# Substitutions in a nanobody modelled against a Holophaga monooxygenase

Target, an antibiotic biosynthesis monooxygenase from Holophaga (possibly one domain): MIAIVANLHARPGEAPGLEAALRTMVRESCQEPGTLAYGFCREGDAFVVTEYYADESACKAHSEGPALKAFFGKAAPLLADAPVIFQAPLVDGFGFGAPKAH

Starting nanobody: QVQLQESGGGVVGPGGSLRLACAFSGRTLNIFFSAWFRQTPGEERDFVAAILDKGGFTSYGDFVEGRFTITRDNAKNTVNLQMNFLKPEDTADYYCAAAVWRNSHYSPPYWGQGTQVTVSS

Computed backbone of the complex, before any changes:
């Protein structure tokens, strides 16, 4: 299982647009078989995205998939800075059961 | 750590072309995001273009209007910006930026020192 934490920072006035792009990304990622969880939180212009993948293959499929392509096209111009990403194998955890709404 | 060095700036007439390059050095294996920004004195930094290394996905600021192309050259370890049909409004300092997908000691992205582009009217 692979975990990702992404830190994004919106340009002044662009946070609503970045939130809208992330809401679409959550909805589209839900359809990816190997994406176990995908969520985000927002405080002002700062966003934190938390992502969990079944394995390296699932993570790769997401990174090369149409959901990320569409998100990047819309969201990258809204960023004040380059994103900061932490990616590692999950050492321990729970709550990664069967996908919801299947 | 990653160091970024821009090159290829200069003076060009309206409608001309320039190719900017950003050379990466240091620990470059984990770069996943590369971008170009620009800034004029007294203004906020503007997004120009970005590329994701894994999927090759690109994004451009609206003002680019199809005139610029960002590419990643893994053999030369550079990110390049081909700028065509340049306008006086494109006059700015151009900065490259990079982000890594694993950074145990630092959260901020890496930035170059900039290269000046001047489009004379």
């Amino acid at each position: 299982m692979i975990a990702i934490v992404a830190n994004l920072h919106a340009r002044p006035g662009e946070a609503p647009g970045l939130e809208a792009a992330l809401r679409t990304m959550v909805r589209e990622s839900c359809q990816e078989p190997g994406t176990l969880a995908y969520g985000f939180c927002r405080e002002g212009d700062a966003f934190v995205v938390t992502e969990y993948y079944a394995d390296e293959s699932a993570c790769k499929a997401h990174s090369e998939g149409p959901a990320l392509k569409a998100f990047f096209g819309k969201a990258a111009p809204l960023l004040a800075d380059a994103p900061v990403i932490f990616q590692a194998p999950l050492v321990d955890g729970f709550g990664f059961g069967a996908p919801k709404a299947h | 750590q990653v160091q970024l060095q821009e090159s290829g700036g200069g003076v060009v007439g309206p409608g001309g072309s320039l190719r900017l390059a950003c050379a990466f050095s240091g620990r470059t294996l984990n770069i996943f995001f590369s971008a170009w920004f620009r800034q004029t004195p007294g203004e906020e930094r503007d997004f120009v273009a970005a590329i994701l290394d894994k999927g090759g996905f690109t994004s451009y600021g609206d003002f680019v209007e199809g005139r610029f192309t960002i590419t990643r050259d893994n053999a030369k370890n550079t990110v390049n910006l081909q700028m065509n049909f340049l306008k006086p409004e494109d006059t700015a300092d151009y900065y490259c930026a990079a982000a890594v997908w694993r950074n145990s000691h630092y959260s901020p992205p890496y930035w170059g020192q900039g290269t000046q582009v001047t489009v004379s009217s």

The site spans a helical stretch of the target around Leu68 and Phe72, a loop through Ala82 and Pro83, and a strand carrying Ile85 and Gln87. Initially, the nanobody's CDR2 lies against the helical stretch, while CDR1 and CDR3 reach the loop and strand. Numbering is sequential along each chain and follows no antibody scheme.

All structures and outcomes are computational predictions, untested by experiment. Each variant is made from, and compared with, the best design so far, called the incumbent.

## Alanine 50 to valine

Predicted affinity is much lower with this CDR2 substitution. Ala50 rests against target Phe72, whereas valine meets Ala76 instead, and binder Leu52 and Phe57 both lose target Leu68. Despite new contacts elsewhere, the branched side chain appears to push CDR2 out of position.

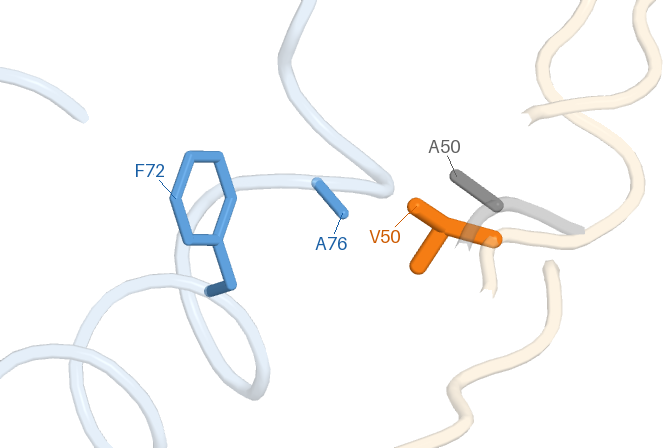
Alanine 50 to valine near target Phe72 and Ala76, with the old side chain gray, the new one orange and target residues blue. Here and below, any dashes link polar atoms that lie close in one sampled model; some don't hold up in repeat predictions, and the text doesn't count them.

## Phenylalanine 32 to asparagine, serine 104 to asparagine, proline 109 to isoleucine

These substitutions are expected to reduce affinity sharply, and no reliable complex emerges. In the incumbent, Phe32 of CDR1 covers target Ile85. In CDR3, Ser104 grazes target Phe86 and Pro109 lies against Asp81 and Ala82. Lost nonpolar packing may contribute, but the effects cannot be separated.

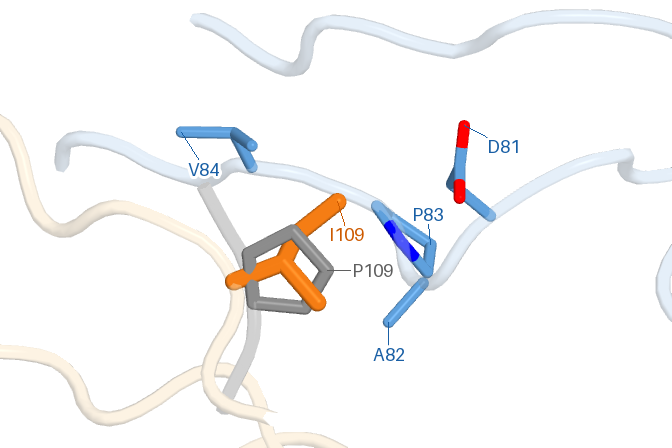
Proline 109 to isoleucine, with target Asp81 through Val84.

## Phenylalanine 32 to methionine, isoleucine 51 to histidine, glycine 55 to arginine, threonine 58 to serine

Predicted affinity falls steeply, and the binding mode is uncertain. Methionine replaces the ring on target Ile85, while the CDR2 positions originally only brush target Ser63, Glu64, Phe72 and Gly73. Substitutions there could disturb the loop's own shape.

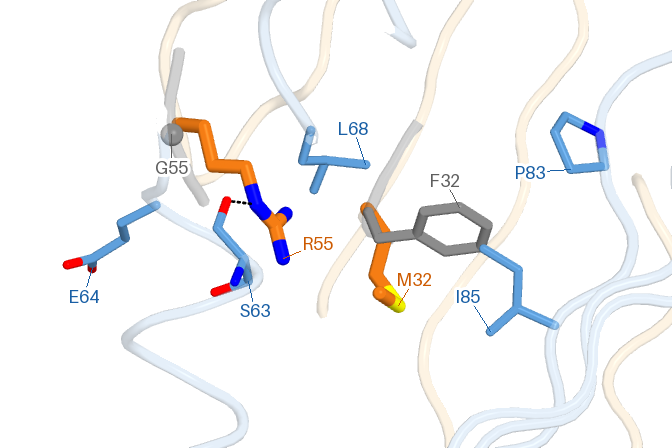
Glycine 55 to arginine and phenylalanine 32 to methionine, with target Ser63, Glu64, Leu68, Pro83 and Ile85.

## Tryptophan 101 to phenylalanine

Predicted affinity is essentially unchanged, and the incumbent stays. Either ring at this CDR3 position lies against target Ile85 and Gln87, suggesting that the smaller one suffices. A new backbone hydrogen bond from binder Arg102 to target Ile85 brings no evident benefit.

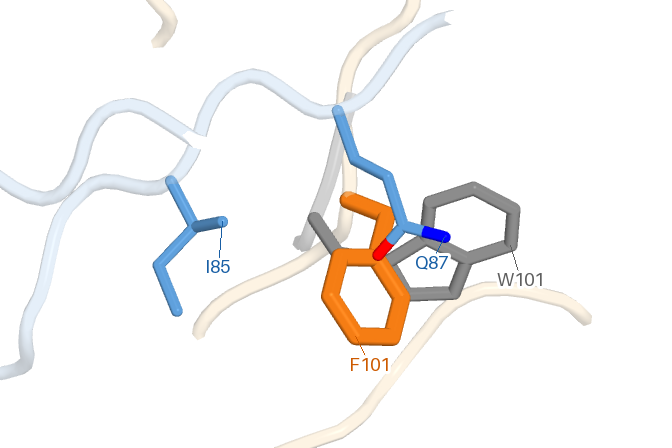
Tryptophan 101 to phenylalanine, with target Ile85 and Gln87.

## Phenylalanine 57 to glutamate

This CDR2 substitution is expected to reduce affinity. Phe57 spreads across target Glu64, Leu68 and Lys69, but glutamate reaches only Phe72. Binder Leu52 also loses target Leu68, and binder Ser59 loses its hydrogen bonds to the backbone of target Phe72 and Gly73. A carboxylate is probably a poor cover for the leucine and the lysine's aliphatic stem.

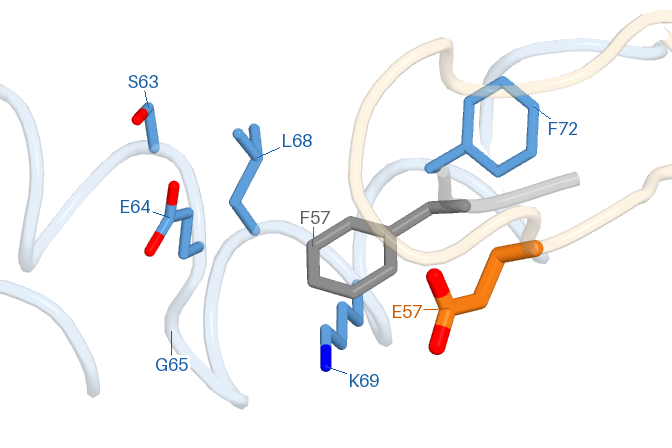
Phenylalanine 57 to glutamate, with target Glu64, Leu68, Lys69 and Phe72.

## Phenylalanine 32 to valine, glycine 55 to serine, serine 59 to arginine

The variant has far lower predicted affinity and no dependable docked structure. Valine shortens the side chain facing target Ile85, and serine enlarges a peripheral CDR2 residue. Ser59 sits close against the target backbone at Phe72 and Gly73, where arginine may not fit, although no single cause is established.

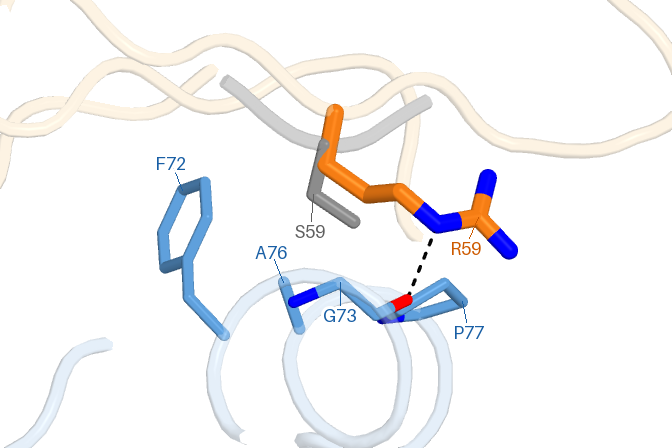
Serine 59 to arginine, with target Phe72, Gly73, Ala76 and Pro77.

## Isoleucine 51 to glycine, proline 109 to serine

Together these are expected to reduce affinity greatly. Ser109 keeps target Ala82 but not Asp81, and Gly51 loses a marginal contact with target Phe72. Binder Ala50, Leu52 and Phe57 each give up a contact on the helical stretch, so Ile51 may help by bracing CDR2.

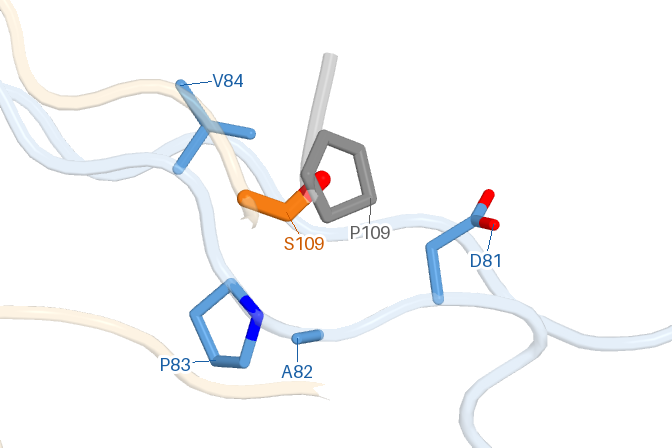
Proline 109 to serine, with target Asp81 through Val84.

## Leucine 52 to valine, proline 108 to serine

Predicted affinity is much lower, with no convincing placement on the target. Leu52 in CDR2 bridges target Leu68 and Phe72, a span that valine may be too short to cover. Pro108 in CDR3 only skims target Val84, but its replacement could also matter.

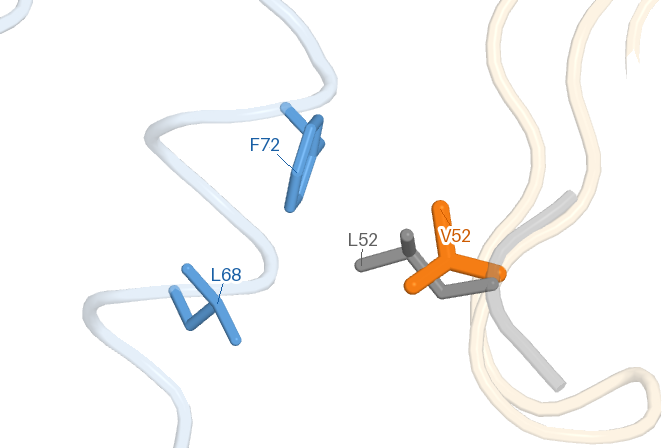
Leucine 52 to valine, with target Leu68 and Phe72.

## Alanine 99 to glycine

Predicted affinity is higher, and this variant becomes the incumbent. Both residues at this CDR3 position make only glancing contact with target Ala82 and Pro83. The gain may be indirect, since binder Phe33 now reaches target Leu79 and framework Phe37 reaches target Ala80.

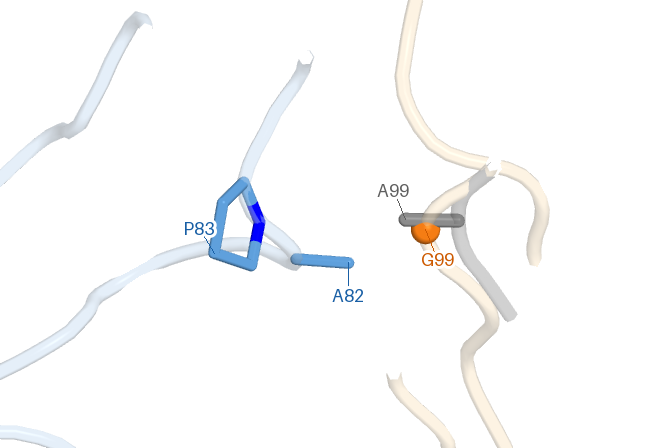
Alanine 99 to glycine, with target Ala82 and Pro83.

## Phenylalanine 33 to isoleucine, leucine 52 to isoleucine, serine 59 to glutamine

A large drop in affinity is predicted, and the complex cannot be modelled with confidence. All of the original residues touch target Phe72, and Phe33 in CDR1 also covers target Leu79, Ala82 and Pro83. Reshaping them together plausibly spoils the fit around that ring.

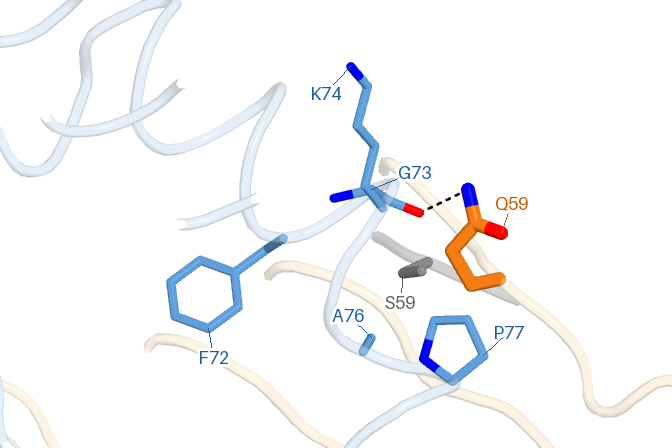
Serine 59 to glutamine, with target Phe72, Gly73, Lys74, Ala76 and Pro77.

## Phenylalanine 32 to tyrosine, phenylalanine 33 to tyrosine, glycine 55 to serine, glycine 99 to threonine

This combination is expected to enhance affinity and is carried forward. The tyrosines preserve most of CDR1's aromatic packing, although position 32 loses target Pro83 and position 33 loses Leu79. Ser55 now presses against target Glu64. Thr99 hydrogen-bonds to the backbone of target Pro83 and touches Ile85. That bond is a plausible benefit, but no variant isolates it.

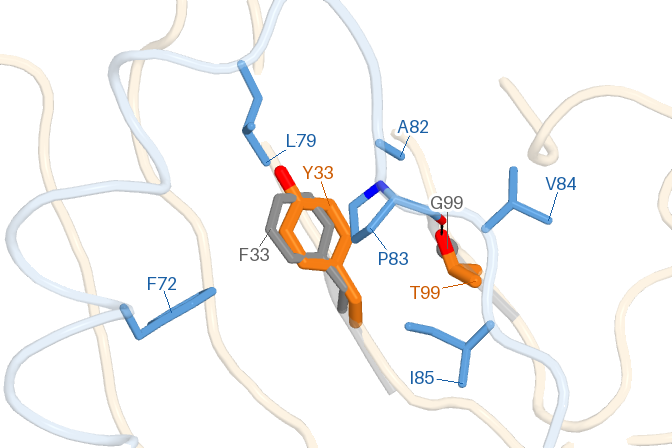
Phenylalanine 33 to tyrosine and glycine 99 to threonine, with target Phe72, Leu79 and Ala82 through Ile85.

## Phenylalanine 57 to leucine, threonine 58 to valine

Predicted affinity is substantially lower. Leu57 retains target Lys69 and gains Phe72 but leaves Glu64, Gly65 and Leu68, while position 58 remains marginal. As with glutamate, binder Leu52 loses target Leu68 and binder Ser59 loses its hydrogen bonds. Position 57 seems to need a ring's breadth as well as nonpolar character.

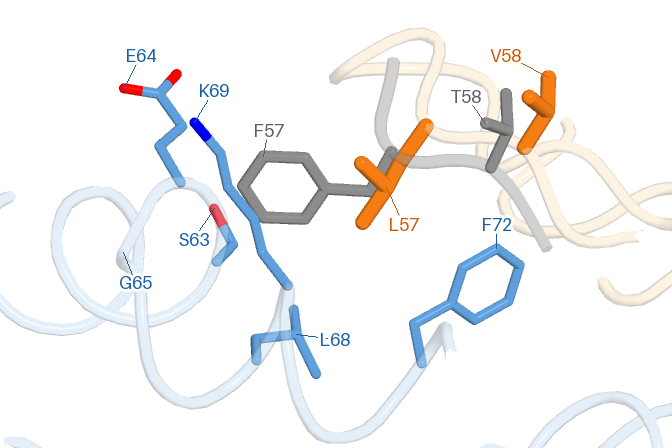
Phenylalanine 57 to leucine and threonine 58 to valine, with target Glu64, Gly65, Leu68, Lys69 and Phe72.

## Tryptophan 101 to phenylalanine, tyrosine 106 to arginine, proline 109 to alanine

With these CDR3 substitutions, predicted affinity rises and the variant replaces the incumbent. Phe101 keeps target Ile85, and Ala109 keeps Ala82 while losing Val84. Arg106 lies against target Phe86, whereas Tyr106 has no stable partner. Binder His105 gains hydrogen bonds to the backbone of target Gln87, suggesting closer pairing with the strand. Since Phe101 alone is neutral in an earlier background, the other substitutions are likelier contributors.

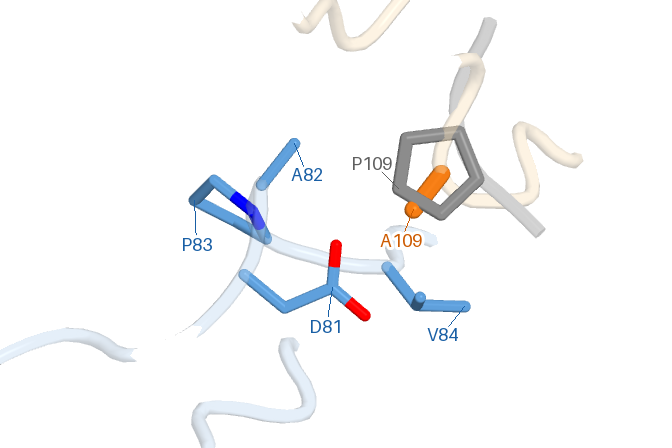
Proline 109 to alanine, with target Asp81 through Val84.

## Serine 107 to glycine, proline 108 to lysine

This CDR3 pair is expected to enhance affinity and is retained. Gly107 keeps the serine's backbone hydrogen bond with target Ile85. Lys108 has no persistent partner where proline brushes target Val84, and binder Thr99 stops touching target Ile85. The contacts do not explain the improvement.

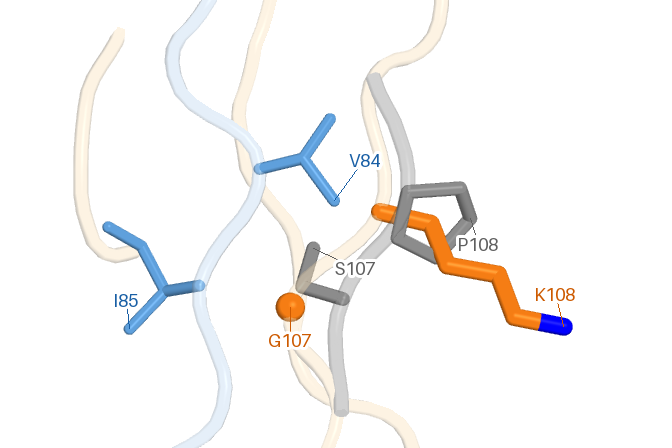
Serine 107 to glycine and proline 108 to lysine, with target Val84 and Ile85.

## Phenylalanine 101 to asparagine

Asparagine lowers predicted affinity. It hydrogen-bonds to target Gln87 but gives up the ring's packing on Ile85 and Gln87. Binder His105 also loses its packing on target Phe86 and Gln87 and a hydrogen bond to the latter's backbone. The new polar contact apparently cannot replace an aromatic surface.

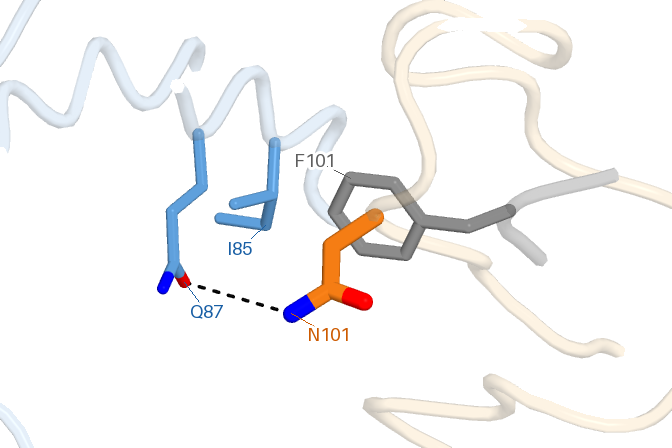
Phenylalanine 101 to asparagine, with target Ile85 and Gln87.

## Tyrosine 33 to histidine

Predicted affinity is lower for this CDR1 variant. Histidine touches the same target residues, Phe72, Ala82 and Pro83, while binder Ser59 loses its hydrogen bond to the backbone of target Phe72. The smaller, more polar ring may fill this hydrophobic patch less well.

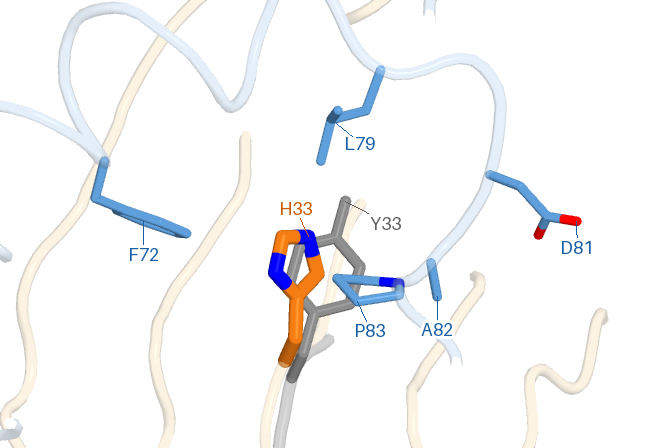
Tyrosine 33 to histidine, with target Phe72, Ala82 and Pro83.

## Phenylalanine 57 to tyrosine, arginine 106 to tryptophan, glycine 107 to valine

The variant is expected to reduce affinity markedly. Tyr57 hydrogen-bonds to the backbone of target Glu64 but loses Leu68. Trp106 adds target Val84 to its Phe86 contact, and Val107 adds packing on Ile85. Binder His105, however, loses packing and a hydrogen bond at target Gln87. The added bulk may displace better contacts, though the contributions are unresolved.

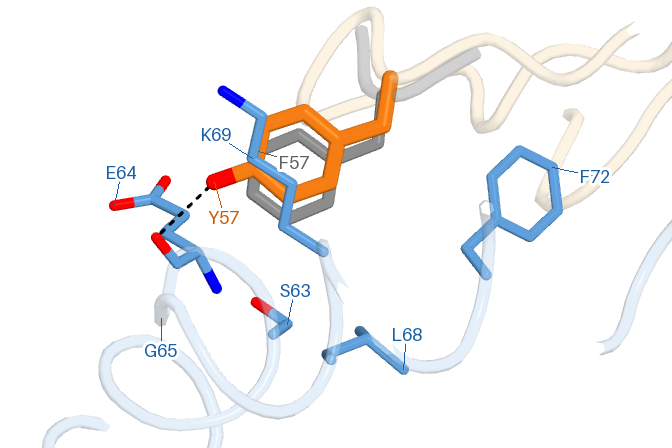
Phenylalanine 57 to tyrosine, with target Glu64, Leu68, Lys69 and Phe72.

## Alanine 50 to glycine, phenylalanine 57 to leucine, phenylalanine 101 to tyrosine

Predicted affinity is far lower than the incumbent's. Gly50 scarcely reaches target Phe72, Leu57 again leaves Glu64 and Leu68, and Tyr101 only grazes Ile85 through Gln87. Binder Ser59 and Trp111 lose hydrogen bonds to target Phe72 and Asp81, respectively. Both the helix and strand contacts appear to loosen.

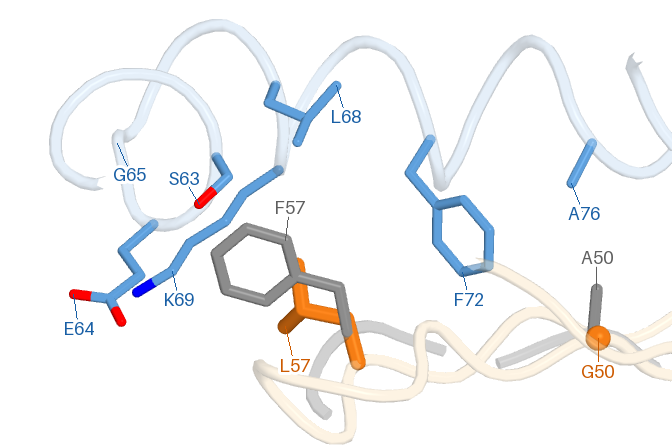
Phenylalanine 57 to leucine and alanine 50 to glycine, with target Glu64, Leu68, Lys69, Phe72 and Ala76.

## Final design

The best design is the variant that introduces Gly107 and Lys108. It also carries Tyr32, Tyr33, Ser55, Thr99, Phe101, Arg106 and Ala109. Its modelled interface is confident, and its predicted affinity is much higher than that of the starting nanobody.

Final sequence: QVQLQESGGGVVGPGGSLRLACAFSGRTLNIYYSAWFRQTPGEERDFVAAILDKSGFTSYGDFVEGRFTITRDNAKNTVNLQMNFLKPEDTADYYCAATVFRNSHRGKAYWGQGTQVTVSS

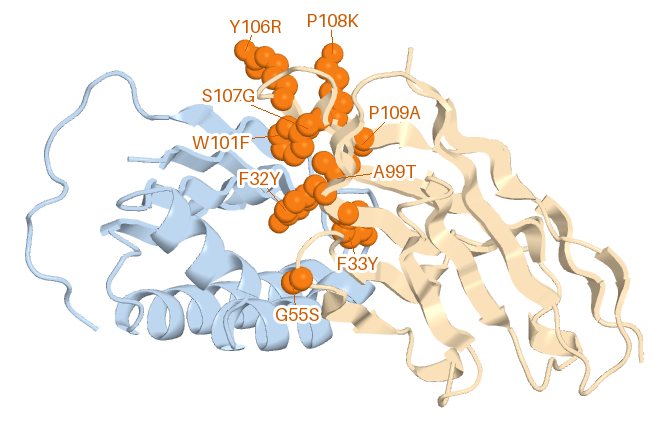
The final complex, with the target pale blue, the binder pale orange and side chains that differ from the start as orange spheres.

## What the predictions favor against this target

On the helical stretch, the predictions favor close packing around target Leu68 and Phe72: alanine at binder position 50, leucine at 52, phenylalanine at 57 and a small, hydrogen-bonding serine at 59. Phenylalanine or tyrosine at binder position 33 links target Phe72 to Ala82 and Pro83.

Along the strand, they favor aromatic cover for target Ile85, from phenylalanine or tyrosine at binder position 32 and phenylalanine or tryptophan at 101. Binder Thr99, His105 and Gly107 hydrogen-bond to the target backbone at Pro83, Gln87 and Ile85, respectively, and binder Arg106 rests on target Phe86. The framework adds a salt bridge from Asp46 to target Arg11, Phe47 against target Ala76 and Pro77, and a hydrogen bond from Trp111 to target Asp81.

Single substitutions argue against valine at binder position 50, glutamate at 57, histidine at 33 and asparagine at 101. Combined substitutions suggest, less firmly, avoiding longer side chains at 59, branching next to the backbone at 52 and loss of the ring at 32. Every replacement of binder Phe57 comes with lost contact to target Leu68 and lower predicted affinity, even when a hydrogen bond is gained.